The binder covered a mostly helical surface of a DinB family protein from a Chloroflexota bacterium. Arginines and lysines gave this surface a positive character, with leucines and a phenylalanine set among them and a loop running alongside. The binder was a nanobody of 124 residues, numbered here sequentially along its chain. Every structure and binding outcome below came from computation, and nothing was measured.

The target sequence: MPYDEPADLIASAEATIDTIALLLGDISEEVGDTPGAWSIAQILNHLLDTERRYFARVRRLRTESQPQMKVMPDADVTRLTALQAWKLFYKLRQRHIRLLRSLKPGEWRRSGTLSPIGKVTIAGIIRHMSAHDAAHTAQIARRLSGRPG

The starting nanobody: QVQLQQSGGGLVQAGGSLRLSCAASGRIDDIFEVGWFRQAPGKEREFVGGIYLLADITTYADSVRGRFTISRDDAKATVYLQMNSLKPEDTAVYYCATLLPSTEGTGRGGFGIWGQGTQVTVSS

Folding the sequences together gives this model.
Amino acid sequence: MPYDEPADLIASAEATIDTIALLLGDISEEVGDTPGAWSIAQILNHLLDTERRYFARVRRLRTESQPQMKVMPDADVTRLTALQAWKLFYKLRQRHIRLLRSLKPGEWRRSGTLSPIGKVTIAGIIRHMSAHDAAHTAQIARRLSGRPG
Amino acid sequence: QVQLQQSGGGLVQAGGSLRLSCAASGRIDDIFEVGWFRQAPGKEREFVGGIYLLADITTYADSVRGRFTISRDDAKATVYLQMNSLKPEDTAVYYCATLLPSTEGTGRGGFGIWGQGTQVTVSS
Repeated sequence: MPYDEPADLIASAEATIDTIALLLGDISEEVGDTPGAWSIAQILNHLLDTERRYFARVRRLRTESQPQMKVMPDADVTRLTALQAWKLFYKLRQRHIRLLRSLKPGEWRRSGTLSPIGKVTIAGIIRHMSAHDAAHTAQIARRLSGRPG
Repeated sequence: QVQLQQSGGGLVQAGGSLRLSCAASGRIDDIFEVGWFRQAPGKEREFVGGIYLLADITTYADSVRGRFTISRDDAKATVYLQMNSLKPEDTAVYYCATLLPSTEGTGRGGFGIWGQGTQVTVSS
């Protein structure tokens, strides 16, 4: 099985910020008019909402003995402009990275359940977060190039 | 644990102003957003506006944009709703609420801690 070191997981979480910052450098907020496809604002509002939930799961896994958590359905509530959602995501991810850097090596294996997925660890949550980041980063890139998602 | 104590409110003539306060206590560093909601008699509770504390980003419902302003005082752990140019249709019970990072819900369904409510009555 692949083995991810804590430093590699943290580096992946940092890379998301760098990649999105590069992609958004000169964007117009009106990109992504394709019917049925998420706009840049919708993608970034979604990333902000999921970041809050990933952060919450890591905190519970660190502080509680085997917490019982649930995957809740997403709600498509886009309330912020792309740039506002990006600014908040950036600040929350920085707080999240500080939390991850504060973890002792053994804490990365702290576990609980995430229904309906099953047993999860902090390392597993961050690995899943990184895959989710990559999917939506690619989605942003496709919108900026004019390609369908 | 986070607790919210509201103050302000009362009776005011149309065109007047009021300021509502929402003072937070407990684990206030965990608060992600403070939202204001209102419920008029016979109507469902509706979002009025909110502030994202990480970046002082505010949002407002269309019905109050330009008339209501949300601000904060970090030293007092308090969020304010300044309501100007009040209309009779602004009459409602107003609530502040928090969205914590640890809340499982999303959007407005994620507000889990609520103040006690404050009556605002706007007479013609």

Each step was compared with the parent, meaning the best design up to that point.

The first step was I57V in CDR2, where the binder's Ile57 rested against the target's Gln84 and Leu88. The variant was predicted to bind more weakly. Valine reached the same residues, but with one carbon fewer it probably covered them less well. New CDR3 contacts with the target's Ala56 and Arg57 did not make up the difference.

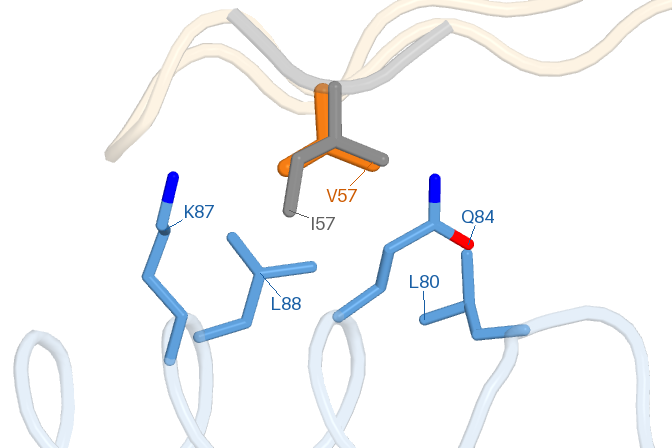
I57V near the target's Gln84 and Leu88, with the old side chain gray, the new one orange and target residues blue. Each close-up shows one of several predicted models, with close polar atoms joined by dashes; the text follows the consensus of the predictions, so the two can differ.

T103L changed a CDR3 threonine that only grazed the target's Arg53. Predicted binding was much weaker. The variant could not be placed reliably on the target, and so faint an original contact does not explain why.

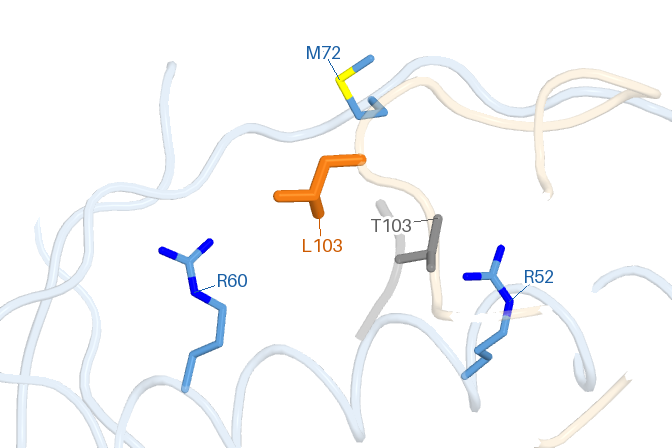
T103L laid onto the parent's pose, near the target's Arg52, Arg60 and Met72.

Further along CDR3, T106V replaced a threonine that lay against Asp74 in the target's loop. This design, too, was predicted to bind much more weakly. Valine held no consistent contact, although the binder's Pro101 settled against the target's Ala56. Valine has nearly the shape of threonine but lacks its hydroxyl, which may have mattered beside an aspartate.

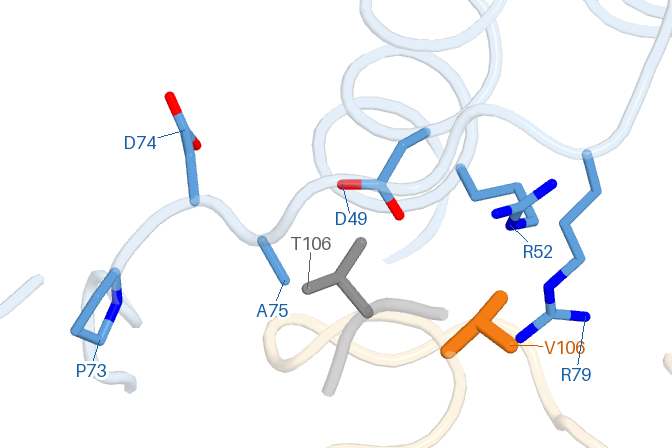
T106V with the target's Arg52, Asp74, Ala75 and Arg79.

D30N+S102R combined two substitutions. Asp30 in CDR1 formed a salt bridge with the target's Arg59, while Ser102 in CDR3 brushed the target's Ala56. The pair was predicted to bind far more weakly, and no dependable pose emerged. Removing an acid and adding an arginine both make the binder more positive, plausibly a poor match for a basic surface, but their effects could not be separated.

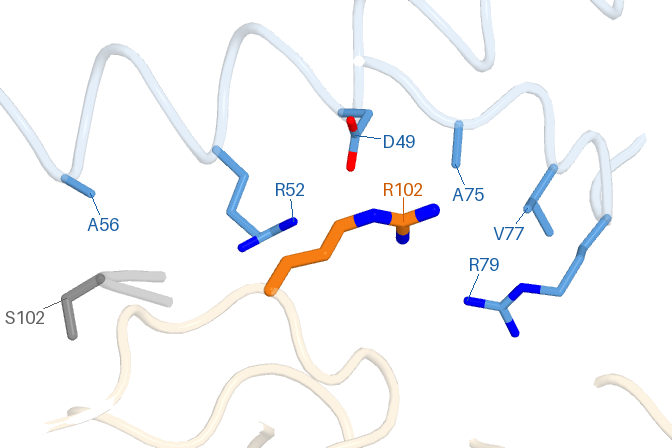
S102R laid onto the parent's pose, near the target's Arg52, Ala56 and Arg79.

D30P altered the same partner of the target's Arg59 on its own. Much weaker binding was predicted. Proline sat at the fringe of the target's Arg95, and the contacts of CDR1 shifted: the binder's Asp29 took over the salt bridge, its Ile31 met the target's Phe55 and Leu92, and its Phe32 left the target's Arg52. Since a salt bridge survived, proline's rigid backbone may have mattered more than the missing charge.

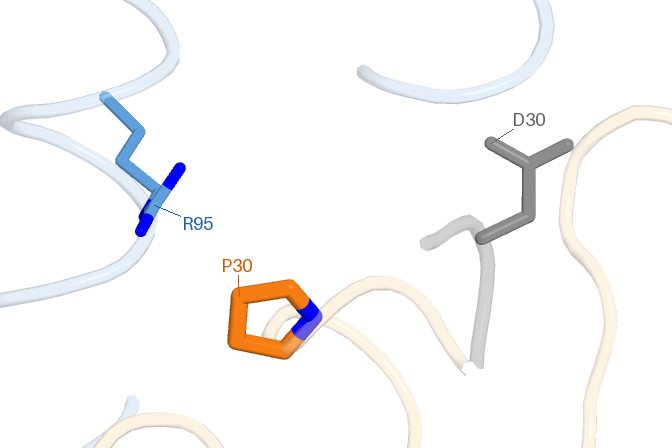
D30P near the target's Arg95, with the parent laid onto the new pose.

T106I returned to the threonine beside the target's Asp74. The variant was predicted to bind more weakly. As with valine, the side chain found no stable partner and the binder's Pro101 moved against the target's Ala56. Both results suggested a preference for a polar residue here, though the contacts do not explain why isoleucine cost less.

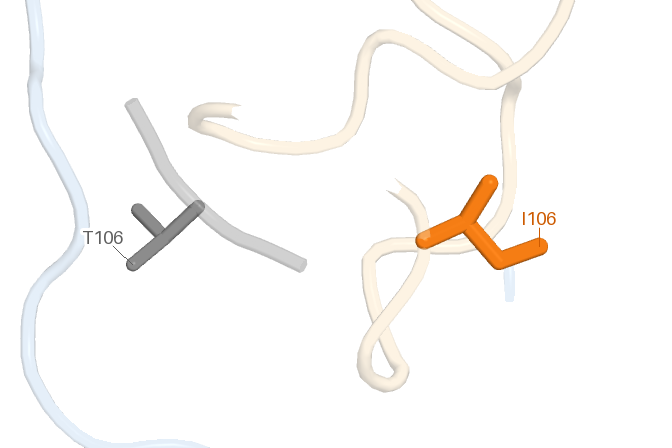
T106I, with the parent laid onto the new pose and no target residue close enough to draw.

In CDR2, T59A shortened a threonine that lightly touched the target's Arg79 and Leu80. The prediction was for far weaker binding, with no trustworthy placement of the binder. Threonine favors extended strands more than alanine does, so it may have supported the nanobody's local structure.

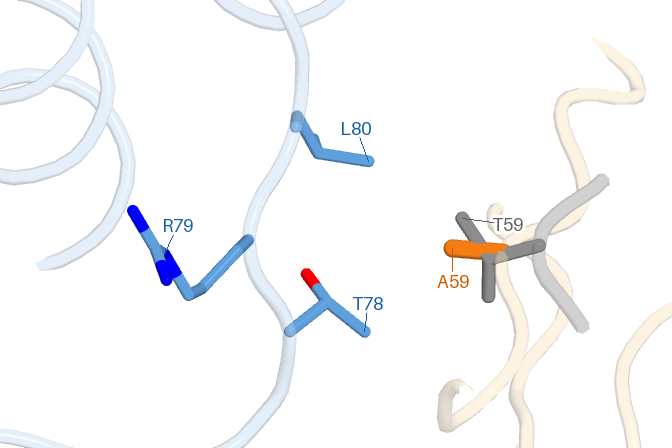
T59A beside the target's Thr78, Arg79 and Leu80.

D30Q+G105Q exchanged the aspartate paired with the target's Arg59, along with a CDR3 glycine that had no regular partner. Predicted binding was essentially unchanged, and the parent stayed. The binder's Gln30 only skimmed Arg59, while its Gln105 made a backbone hydrogen bond to the target's Arg52. The binder's Glu104 also paired with the target's Arg57, and its Thr106 reached the target's Asp49 and Ala75. These gains may have offset the lost salt bridge, or that bridge may have been worth little.

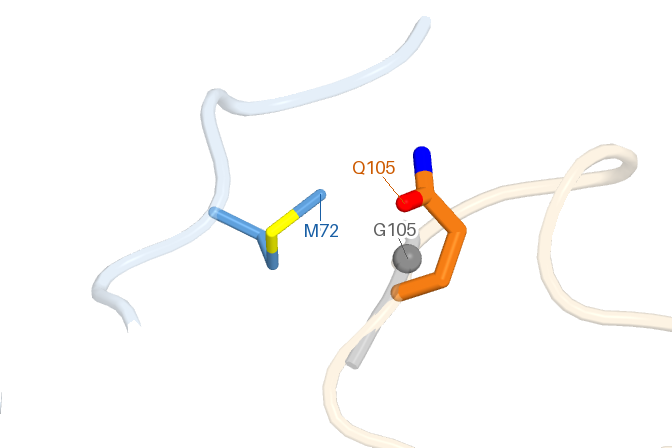
G105Q near the target's Met72.

P101D replaced a CDR3 proline that made only glancing contact with the target's Arg52 and Ala56. This variant was predicted to bind more tightly and became the parent. The aspartate lay against the target's Phe55 and formed a salt bridge with its Arg95. Elsewhere, the binder's Leu54 reached Arg95 and its Glu104 engaged the target's Arg53 and Arg57, although the bridge from its Glu33 to the target's Arg79 was lost. An acid suits these basic surroundings, and removing proline may also have let the loop settle closer.

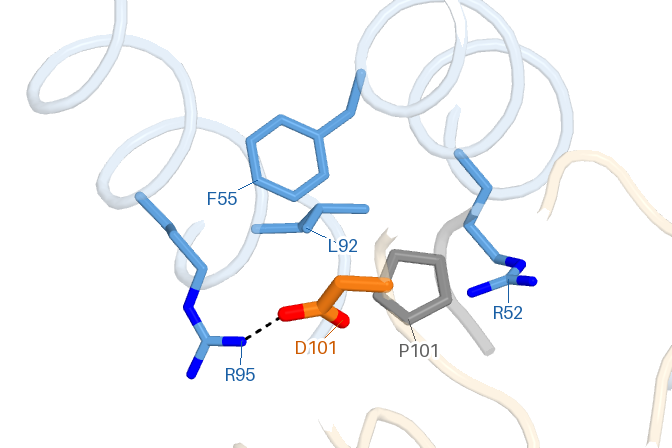
P101D among the target's Arg52, Phe55, Leu92 and Arg95.

Y52L+L54E changed two CDR2 residues. The binder's Tyr52 rested on the target's Leu80 and Leu88, and its Leu54 on the target's Lys91, Leu92 and Arg95. Together the substitutions were predicted to weaken binding greatly, leaving the pose uncertain. Losing an aromatic ring while bringing a charge near the leucines probably disrupted nonpolar packing, though neither change could be singled out.

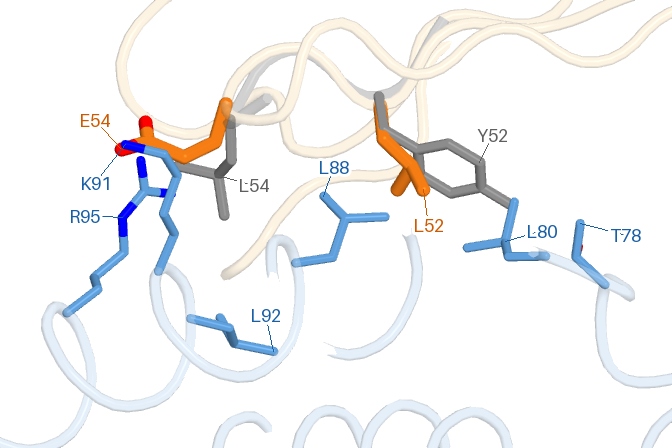
Y52L+L54E laid onto the parent's pose, near the target's Leu80, Leu88, Lys91, Leu92 and Arg95.

Next came D101Y+G107S in CDR3. The binder's Asp101 contacted the target's Phe55 and Arg95, and its Gly107 hardly reached the target's Ala75. Tighter binding was predicted, and both substitutions were carried forward. Tyr101 gave up the salt bridge but spread across the target's Arg52, Phe55, Arg59 and Leu92, with a backbone hydrogen bond to Arg52. The binder's Phe32 gained the target's Leu48, while CDR2 lost some contacts. An aromatic ring can lie against both nonpolar groups and the flat ends of arginines, which makes tyrosine a plausible contributor. Ser107 had no lasting contact, but it could have influenced the loop's shape.

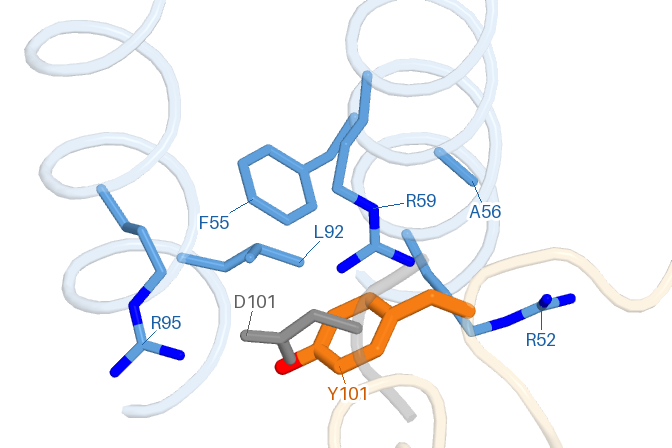
D101Y with the target's Arg52, Phe55, Arg59, Leu92 and Arg95.

E33D shortened a CDR1 glutamate that, in the new parent, again formed a salt bridge with the target's Arg79. The design was predicted to bind much more weakly and had no reliable pose. Aspartate keeps the charge but is one methylene shorter, so reach was probably important.

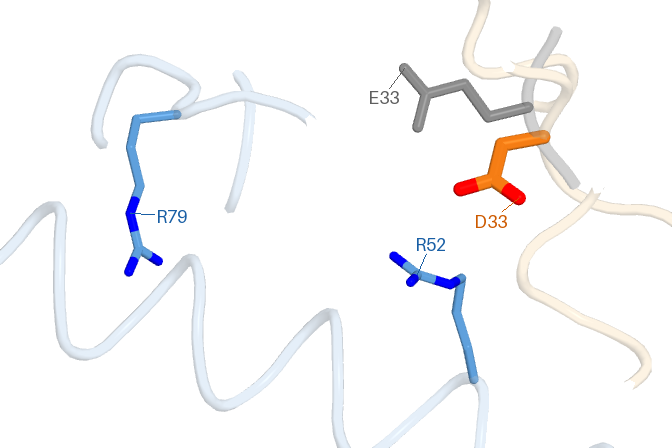
E33D near the target's Arg52 and Arg79.

L54E was then tried alone, replacing the leucine that touched the target's Leu88, Lys91 and Leu92. Predicted binding became weaker. Glutamate stayed against Lys91 and gained a salt bridge with the target's Arg95, but lost the leucines. The binder's Tyr101 also let go of the target's Arg52, and its Arg27 came near the like-charged Arg59 of the target. Nonpolar coverage seemed to be worth more here than an added ion pair.

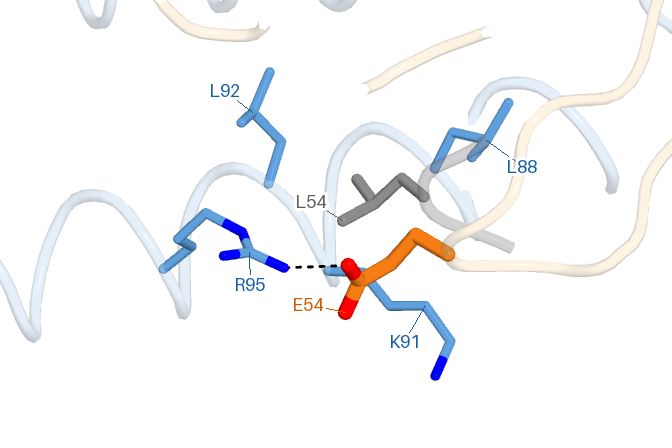
L54E beside the target's Leu88, Lys91, Leu92 and Arg95.

F32L+L100M involved both CDR1 and CDR3. The binder's Phe32 lay against the target's Leu48 and Arg52, and its Leu100 made a backbone hydrogen bond to that arginine. The variant was predicted to bind far more weakly. Leu32 kept Arg52 but missed Leu48, Met100 only grazed Arg52, and the binder's Tyr101 lost its hold there too. The loosened grip on this arginine was a likely cause, with the share of each substitution unknown.

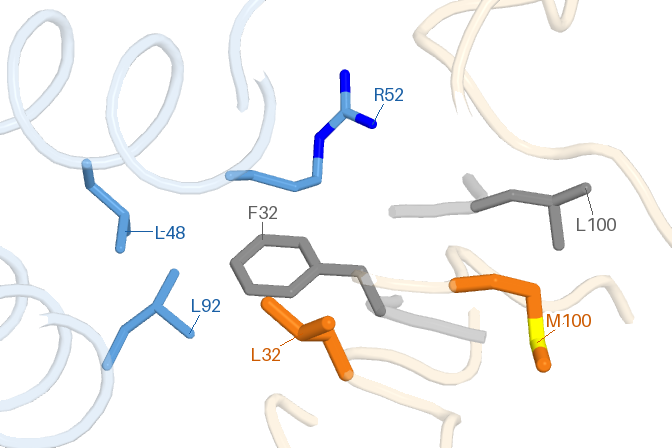
F32L+L100M with the target's Leu48, Arg52 and Leu92.

L54W put a larger side chain in place of the CDR2 leucine facing the target's Leu88, Lys91 and Leu92. It was predicted to bind more tightly and became the parent. Tryptophan kept those partners and extended to the target's Arg95. The binder's Phe32 gained the target's Leu92 and its Ile57 gained Lys91, while a few neighboring contacts lapsed. The broad indole ring probably covered the leucines and the long basic side chains together, as glutamate had not.

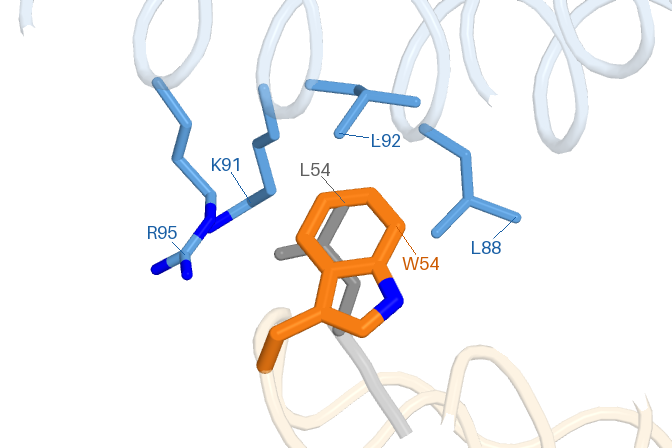
L54W against the target's Leu88, Lys91, Leu92 and Arg95.

Next door, A55I enlarged a binder alanine at the edge of the target's Leu88 and Lys91. Weaker binding was predicted. Isoleucine did settle on Lys91, but the binder's Ile57 lost that lysine and its Phe32 lost the target's Leu48. The branched side chain may have displaced neighbors that already fitted well.

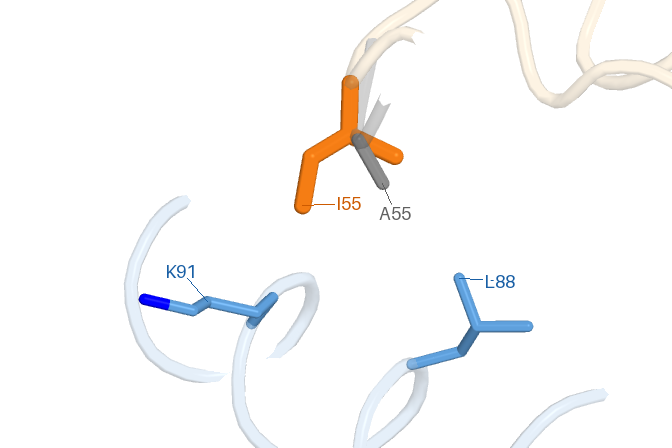
A55I near the target's Leu88 and Lys91.

Y101S replaced the CDR3 tyrosine, which rested on the target's Phe55 and Arg59 and made a backbone hydrogen bond to its Arg52. This design was predicted to bind more weakly. Serine preserved the hydrogen bond but lost the packing, good evidence that the tyrosine side chain itself contributed.

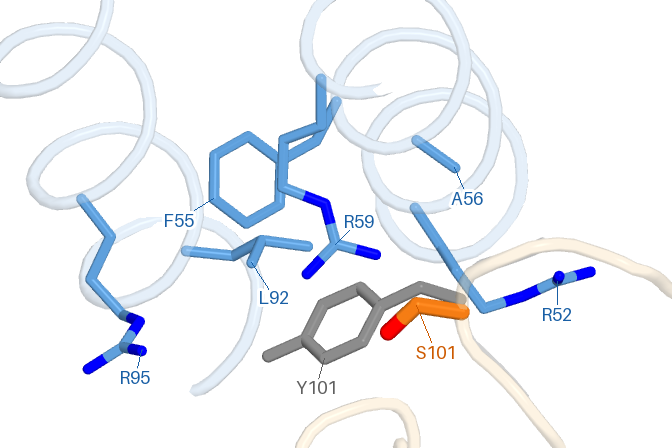
Y101S with the target's Arg52, Phe55 and Arg59.

L100I+Y101E changed adjacent CDR3 residues whose backbones both bonded to the target's Arg52, with the tyrosine also covering its Phe55 and Arg59. The pair was predicted to bind much more weakly. Glu101 kept the tyrosine's partners and formed a salt bridge with Arg59, but the binder's Asp30 lost its own bridge to that arginine. Ile100 lost its hydrogen bond, and the binder's Phe32 left the target's Leu48. Competition between the acids or distortion of the loop by isoleucine could each have been responsible.

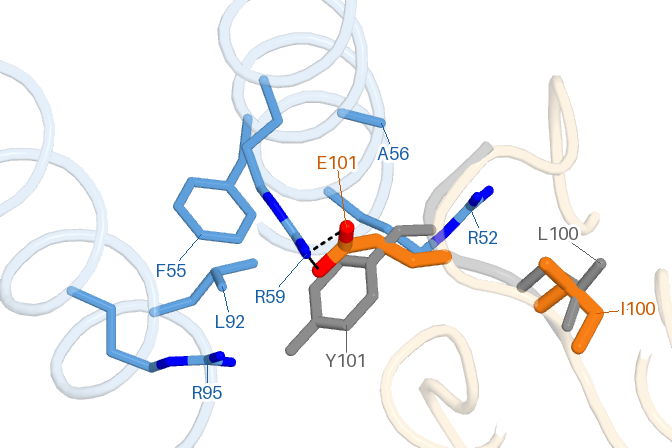
L100I+Y101E near the target's Arg52, Phe55 and Arg59.

The best design overall was the parent established by L54W. It differed from the start by L54W+P101Y+G107S and was predicted to bind far more tightly, with a confidently modelled interface.

Its sequence: QVQLQQSGGGLVQAGGSLRLSCAASGRIDDIFEVGWFRQAPGKEREFVGGIYLWADITTYADSVRGRFTISRDDAKATVYLQMNSLKPEDTAVYYCATLLYSTEGTSRGGFGIWGQGTQVTVSS

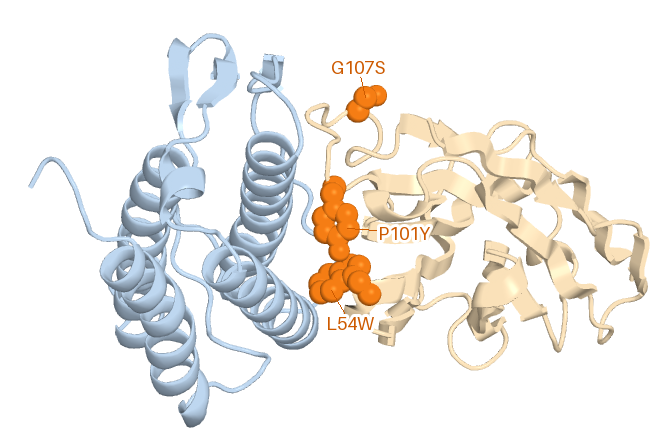
The final complex, with the target pale blue, the binder pale orange and the side chains that differ from the start as orange spheres.

The predictions favored broad aromatic side chains against this target's mix of leucines and basic residues. On the binder, that meant tryptophan at 54 over the target's Leu88, Lys91, Leu92 and Arg95, and tyrosine at 101 over its Phe55 and Arg59. The binder's Phe32, Tyr52 and Ile57 completed the packing, although the two aromatics were changed only alongside other substitutions. The target's Arg52 anchored CDR3 through backbone hydrogen bonds from the binder's Leu100, Tyr101 and Thr103.

Acids were favored in particular places. The binder's Glu33 appeared to need its full length to reach the target's Arg79, and its Glu104, never varied, paired with the target's Arg53 and Arg57. The bridge from the binder's Asp30 to the target's Arg59 seemed more negotiable. The predictions also favored keeping the binder's threonines at 59, 103 and 106 and a small residue at 55. They argued against proline at 30, against trimming the side chains at 57 and 101, and against trading nonpolar coverage at 54 for a salt bridge, however inviting the positive surface looked.